# Reshaping a minibinder for a lipocalin-like target

The starting design is a helical minibinder of 67 residues that rests its first and third helices against a lipocalin-like domain-containing protein from Spirosomataceae. All structures and outcomes here are computed predictions, and none comes from an experiment.

Target: MKKTFVLLLLILILTQCATKERQIQGTWKTDSISNFVNGFSHTNNSQDEHWSNFEYNEKNEVFERRKAEFRKYDYKIVSGDSLVYLDSAGNFLNGYKILKLDESHLILKKDQKPYLPGKNQKLYEIRFFSKISSDSISALK

Starting design: SLDEPLAVAALAIMEMADLSPEEFKAIKKYIRKQLKKIAEEESEDIDPDERVRINFFKAMARYILSQ

Predicted structure:
Amino acid sequence: MKKTFVLLLLILILTQCATKERQIQGTWKTDSISNFVNGFSHTNNSQDEHWSNFEYNEKNEVFERRKAEFRKYDYKIVSGDSLVYLDSAGNFLNGYKILKLDESHLILKKDQKPYLPGKNQKLYEIRFFSKISSDSISALK
Amino acid sequence: SLDEPLAVAALAIMEMADLSPEEFKAIKKYIRKQLKKIAEEESEDIDPDERVRINFFKAMARYILSQ
Repeated sequence: MKKTFVLLLLILILTQCATKERQIQGTWKTDSISNFVNGFSHTNNSQDEHWSNFEYNEKNEVFERRKAEFRKYDYKIVSGDSLVYLDSAGNFLNGYKILKLDESHLILKKDQKPYLPGKNQKLYEIRFFSKISSDSISALK
Repeated sequence: SLDEPLAVAALAIMEMADLSPEEFKAIKKYIRKQLKKIAEEESEDIDPDERVRINFFKAMARYILSQ
């Protein structure tokens, strides 16, 4: 592989991360959460739950708001499809694979530690979000 | 904690074809006991993330008990 081709791939990867960090900015409502163990699944919908809204800003901060609860994390997007949450000291807290990100939809997958090491257990969670408009955010006051 | 009940339910779903009738019966009994414990302790003020975990366990339990 020529050095020029490797450089172009690196530039494309870096551009993809910056683009996604711009696209994720804003406030996202949790719509549903699906849990999986191998082929078995179950979905919870937001109509019966008081789930968090997540606000991502241009300073690489994410704010989780749920009723009176408020939590702040730092975030970064790596490799173009990995969303990483960090504490204030820069330690890893959580990681997600971005399955979809556009102007109105965000879908995150989180692989979970298998309950039984050494088994081919595929345990994961998929979270579905929709973007809240600025007008809707004002109405939530 | 739901860690053990979730692990047992997930194991049962993954290994169902390989469990002996005696092992499966013991798992069903354990699952029924855990469902009863959850029903006695469940409240409206449960953290939503914990509610999701409880509902996932209940879904797995319903499937296992129907087998």

Binder helix 1 lies against target V37, N38 and F40 and the loop carrying Y115, L116, K119 and Q121. Helix 3 crosses the target's strands at I33, N35, F40, H42 and N44, while binder D47 and D49, near its start, form salt bridges with target arginines. Each step makes a pair of changes to the parent, the best design so far.

1. What follows from A to P at position 17, a loop site without steady target contact, and M to L at position 60, which packs on target F40? The predicted effect is positive, and this design becomes the parent. L60 keeps F40 and adds target V37, while P17 makes no steady contact. Branched leucine may suit this greasy patch, though proline could also help by stiffening the loop.

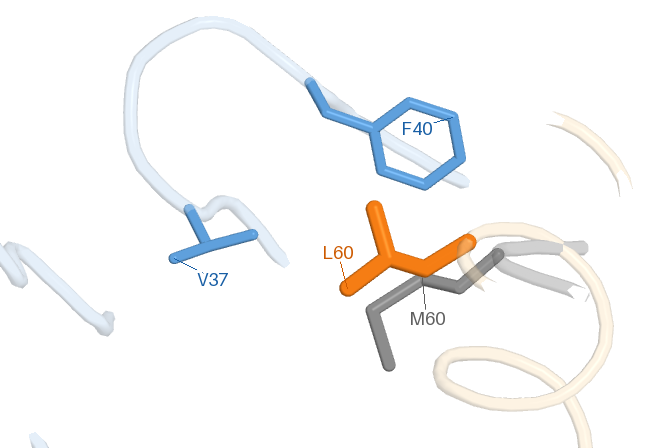
M to L at position 60 beside target V37 and F40, with the old side chain gray, the new one orange and target residues blue. The close-ups each come from a single predicted structure, whose polar contacts are dashed; the description keeps to bonds found in a majority of the models.

2. How does the design fare with M to S at position 14, which touches target V37, and N to Y at position 55, which hydrogen-bonds to target N44? It scores far below the parent. The pose shifts, S14 only grazes the target, and Y55 packs on N44 without the hydrogen bond. A bulky ring may fit this polar site poorly.

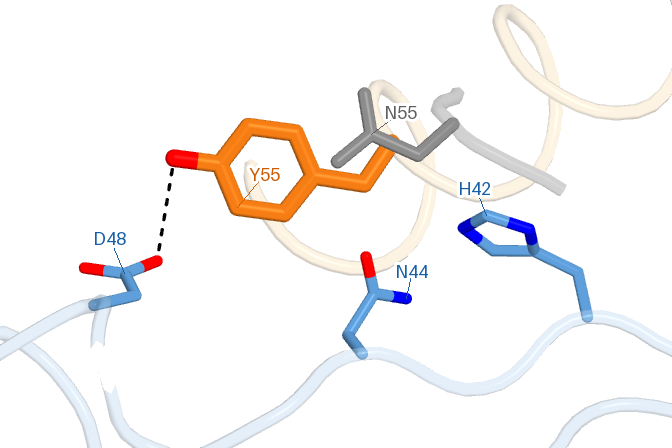
N to Y at position 55, with target H42, N44 and D48.

3. What about M to N at position 14, against target V37, with D to G at position 49, salt-bridged to target R127? The pair is predicted to weaken binding greatly. In a shifted pose, N14 hydrogen-bonds to target N38 and G49 holds no steady contact. Glycine removes a charge and tends to loosen helices, either of which could matter.

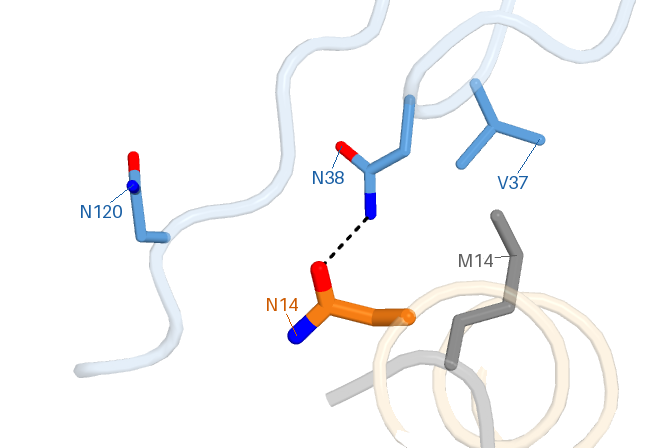
M to N at position 14, with target V37, N38 and N120.

4. Binder E15 hydrogen-bonds to target Q121, and binder D47 pairs with target R66. What happens with E to N at position 15 and D to N at position 47? The predicted effect is strongly negative. The binder moves, N15 loses steady contact, and N47 barely reaches R66. Losing both acids probably costs attraction to nearby basic residues.

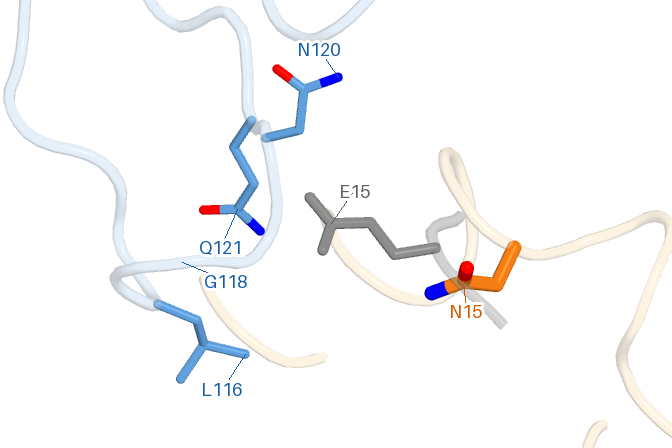
E to N at position 15, near target L116, G118, N120 and Q121.

5. Binder V8 rests on target Y115, which binder R53 only brushes. What comes of V to I at position 8 and R to N at position 53? The result scores well below the parent. Neither new residue touches the target steadily, and binder D3 and E4 lose Y115. Helix 1 may be sensitive to small adjustments here.

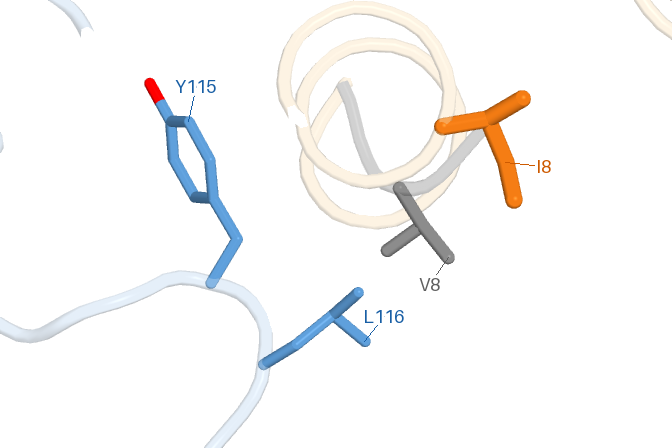
V to I at position 8, with target Y115 and L116.

6. What is the effect of D to F at position 3, hydrogen-bonded to target Y115, and Y to I at position 63, lying on target F40? They are predicted to destabilize the complex severely. F3 finds no steady partner. I63 still meets F40, but binder A59 no longer does. The lost hydrogen bond or the poorer coverage of F40 could be responsible.

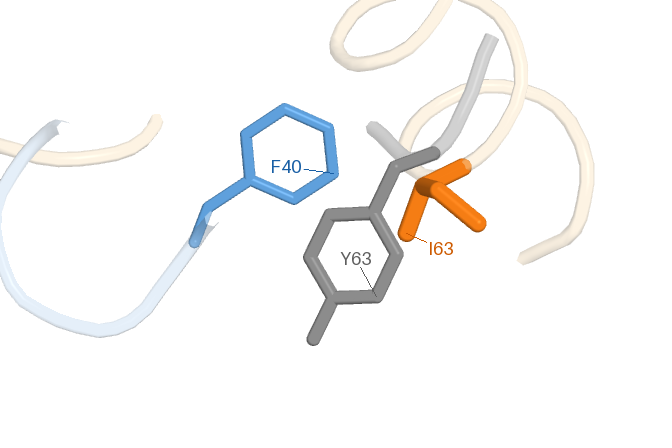
Y to I at position 63, beside target F40.

7. Where do we land with M to D at position 16, a loop residue without steady contact, and P to E at position 48, which packs on target R66? This design scores above the parent and replaces it. E48 keeps R66, packs on target W51 and S52, and hydrogen-bonds to the side chain and backbone of S52. D16 just reaches target K119. Both acids sit near positive charges, so either may contribute.

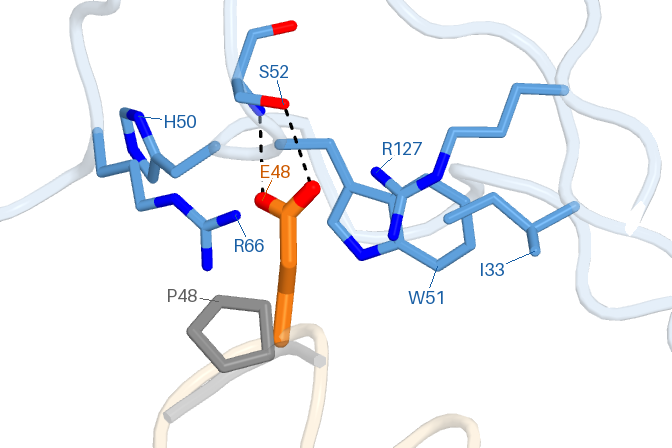
P to E at position 48, among target I33, H50, W51, S52, R66 and R127.

8. Binder M14 touches target V37, and binder F56 spans target N35, F36, V37, F40 and H42. What do M to N at position 14 and F to L at position 56 do? Predicted binding is about unchanged, and the parent stays. The pose shifts, with N14 on target N38 and L56 on just N35 and V37. Neither large side chain seems indispensable, so N14 alone may not explain step 3.

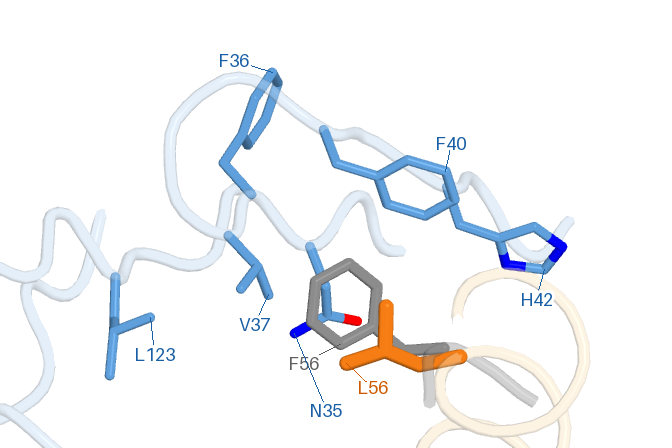
F to L at position 56, with target N35, F36, V37, F40, H42 and L123.

9. What results from E to D at position 48, which contacts target W51, S52 and R66, and N to S at position 55, which bonds to and packs on target N44? The predicted effect is negative. D48 keeps its S52 bonds but leaves R66 and sits near acidic target E64. Binder D47 and D49 lose R66 too. S55 keeps the hydrogen bond without the packing. The less favorable charge pairing is a plausible cause.

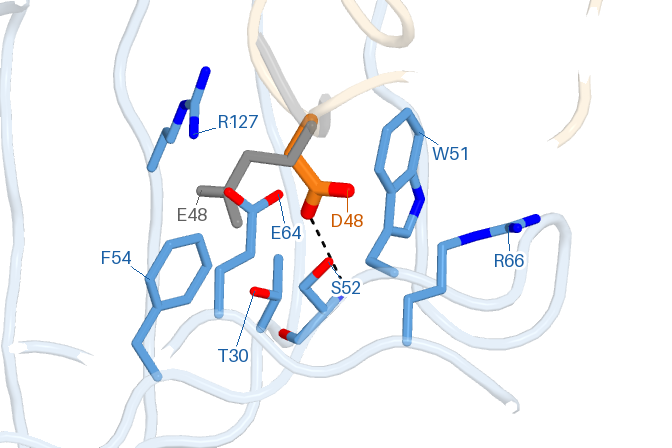
E to D at position 48 near target W51, S52, E64 and R66, with the old binder laid onto the new pose.

10. How about M to Q at position 14, next to target V37, with F to L at position 56, on the target strands from N35 to H42? The design scores level with the parent, which is kept. The pose again shifts, Q14 skims target N38 and Q121, and L56 holds N35 and V37. As in step 8, binder L6 and A10 settle on target Y115, perhaps making up for lost packing.

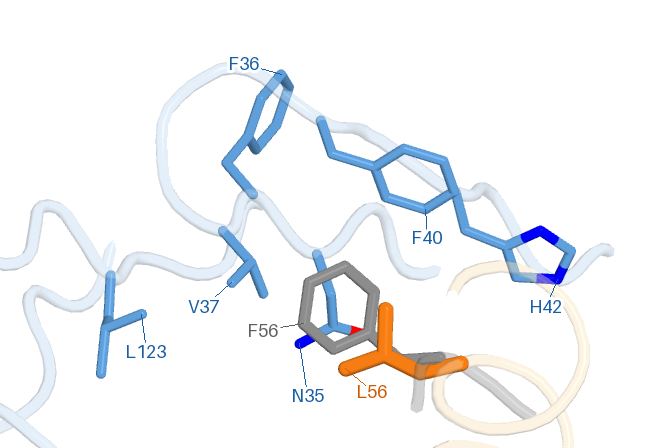
F to L at position 56, shown with target N35, V37, F40 and H42.

11. Binder D49 bridges target R66 and R127, and binder F56 covers the patch around target V37 and F40. What follows D to W at position 49 and F to E at position 56? The predicted effect is heavily negative. No reliable pose emerges, so new contacts cannot be read. Removing an acid from the arginines and placing one on a greasy surface could both be costly.

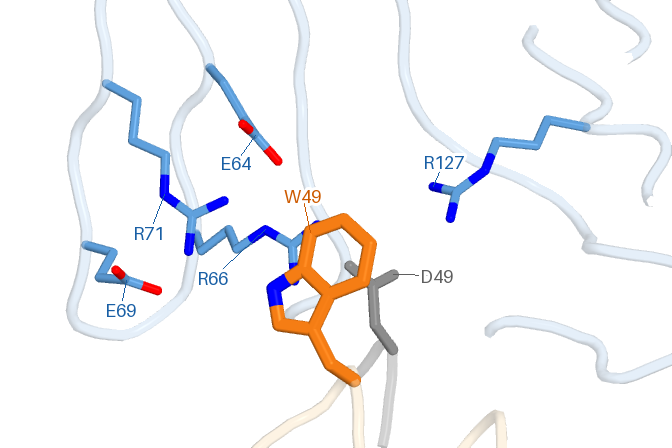
D to W at position 49 near target R66 and R127, with the variant laid onto the parent's pose.

12. What do we get from E to Q at position 48, against target W51, S52 and R66, and A to V at position 59, against target F40 and H42? Binding is predicted to weaken sharply. Q48 retains W51 and the bond to the S52 backbone, but both it and binder D49 lose R66. V59 keeps the same partners. The loss of R66 may matter, or valine may crowd a spot that fits alanine.

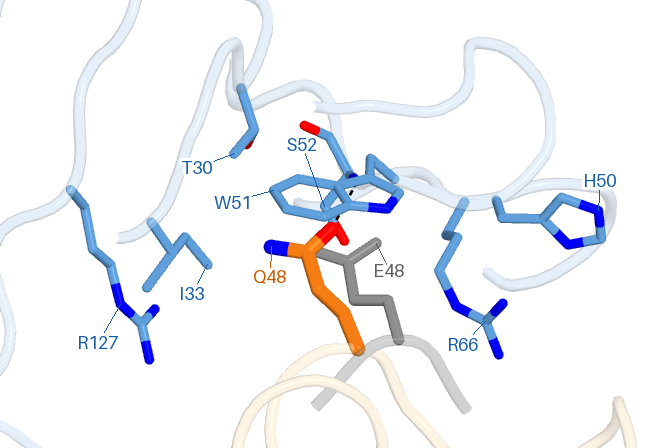
E to Q at position 48, with target W51, S52, R66 and R127.

13. Binder L11 nestles among target V37, Y115 and L116, and binder V52 among target I33, N44 and W51. How do L to M at position 11 and V to P at position 52 turn out? They score far below the parent. M11 keeps its partners and adds target Q121. P52 loses N44, and binder E48 loses W51 and the S52 backbone bond. Proline probably distorts helix 3, though methionine is not tested alone.

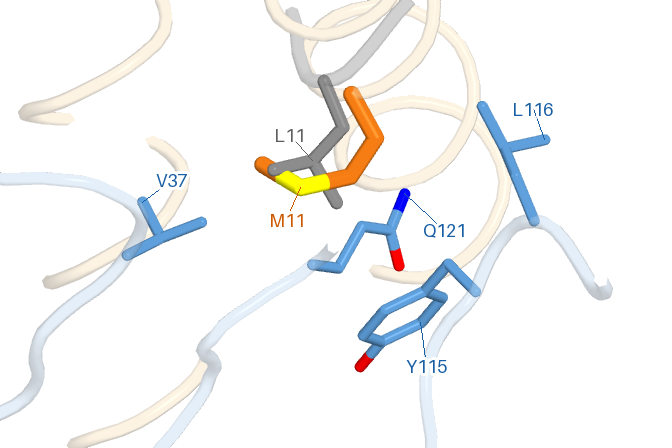
L to M at position 11, with target V37, Y115, L116 and Q121.

14. What is the result of L to N at position 11, on target V37, Y115 and L116, and L to V at position 60, on target V37 and F40? The changes are predicted to destabilize the complex. N11 makes only glancing contacts, and V60 reaches F40 alone. Binder M14 also leaves V37, suggesting a cost to uncovering this hydrophobic residue.

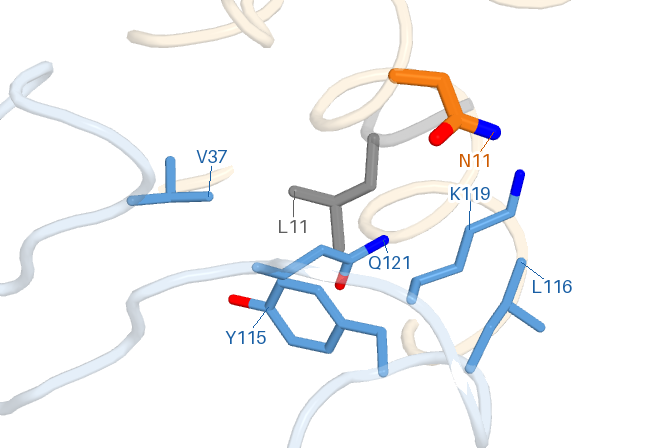
L to N at position 11, with target V37, Y115, L116, K119 and Q121.

15. Binder A7 packs on target Y115, and binder N55 hydrogen-bonds to target N44. What happens with A to Y at position 7 and N to V at position 55? The design falls far below the parent. Y7 touches Y115 and L116, while V55 packs on target N44, E49 and W51 without a hydrogen bond. The pose shifts and binder L11 and M14 leave V37, perhaps because the ring pries helix 1 away.

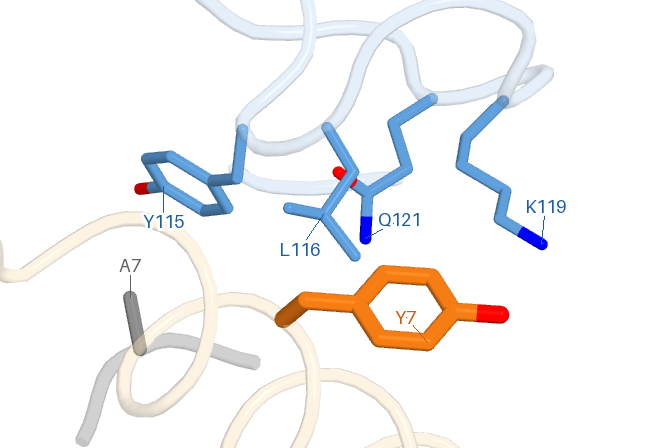
A to Y at position 7 near target Y115 and L116, with the old binder laid onto the new pose.

16. What comes from L to Q at position 11, on target V37, Y115 and L116, plus A to M at position 12, which scarcely meets L116? The predicted effect is negative. Q11 holds only L116, and M12 has no steady contact. Together with step 14, this suggests that a polar amide is a poor substitute for leucine here.

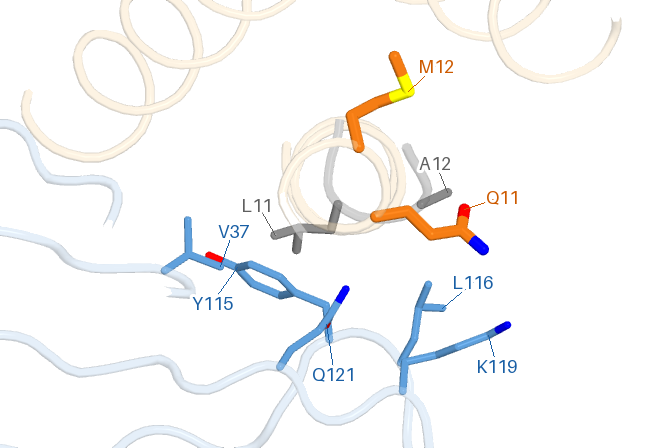
L to Q at position 11 and A to M at position 12, near target V37, Y115 and L116.

17. Binder E48 engages target W51, S52 and R66, and binder F57 leans on target Y115. What do E to P at position 48 and F to V at position 57 bring? The predicted effect is roughly neutral, so the parent remains. P48 packs on target H50 and R66, and V57 hardly touches Y115. The S52 bonds appear dispensable, which cautions against crediting step 7 to E48 alone.

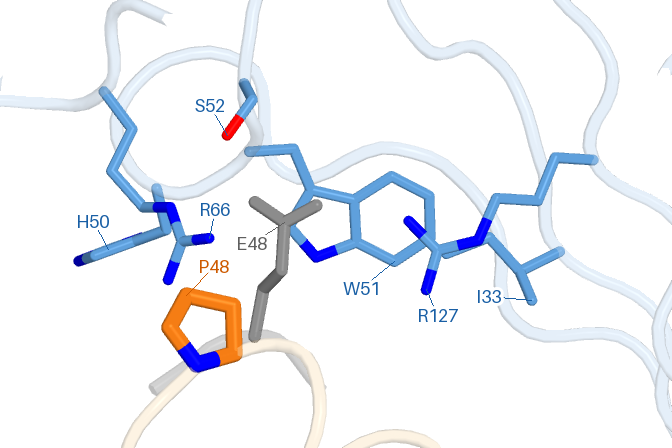
E to P at position 48, with target H50, W51, S52 and R66.

18. How does the design respond to D to E at position 3, now only brushing target Y115, and F to T at position 56, spread over target N35, F36, V37, F40 and H42? The pair is predicted to strengthen binding and is kept. E3 hydrogen-bonds to and packs on Y115, and T56 does the same with N35. Binder E48 gains a salt bridge to target R127. These polar pairings may outweigh the ring's lost packing, though the changes cannot be credited separately.

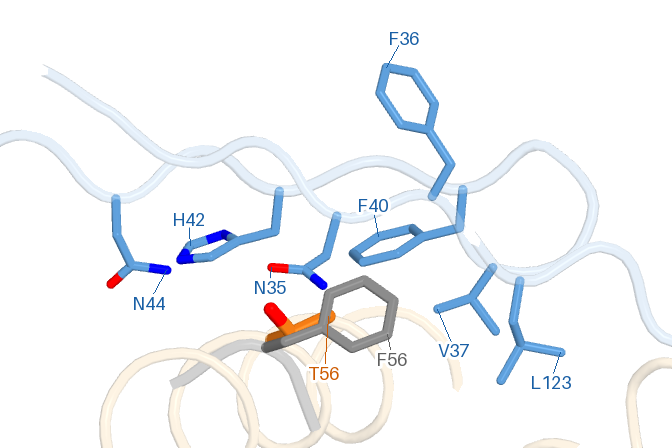
F to T at position 56, with target N35, V37, F40, H42 and N44.

The best design comes from step 18. It scores far above the start, with a confidently predicted interface, and carries E3, D16, P17, E48, T56 and L60 from steps 1, 7 and 18.

Final design: SLEEPLAVAALAIMEDPDLSPEEFKAIKKYIRKQLKKIAEEESEDIDEDERVRINTFKALARYILSQ

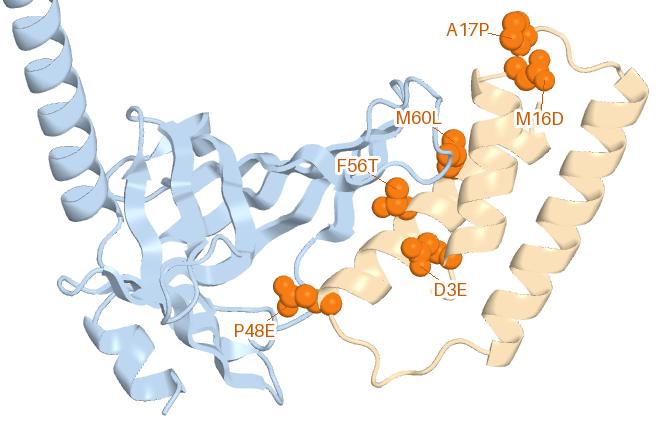
The whole final complex, with the target pale blue, the binder pale orange and side chains that differ from the start as orange spheres.

Because the changes came in pairs, each preference is an inference. The predictions favor hydrophobic cover for target V37, F40, Y115 and L116, supplied by binder L11, L60 and Y63, with small alanines at positions 7 and 59. Binder V52 covers target I33 and W51. They also favor an acid at position 49 for target R66 and R127, and glutamate or proline at position 48, both of which reach R66.

Hydrogen bonds complete the favored interface: binder E3 to target Y115, E15 to N38, N55 to N44, and T56 to N35. Positions 14 and 56 can accept smaller side chains. The predictions argue against polar residues at position 11, large rings at 7 or 55, proline at 52, an acid at 56, and removing the acids at 15, 47 or 49.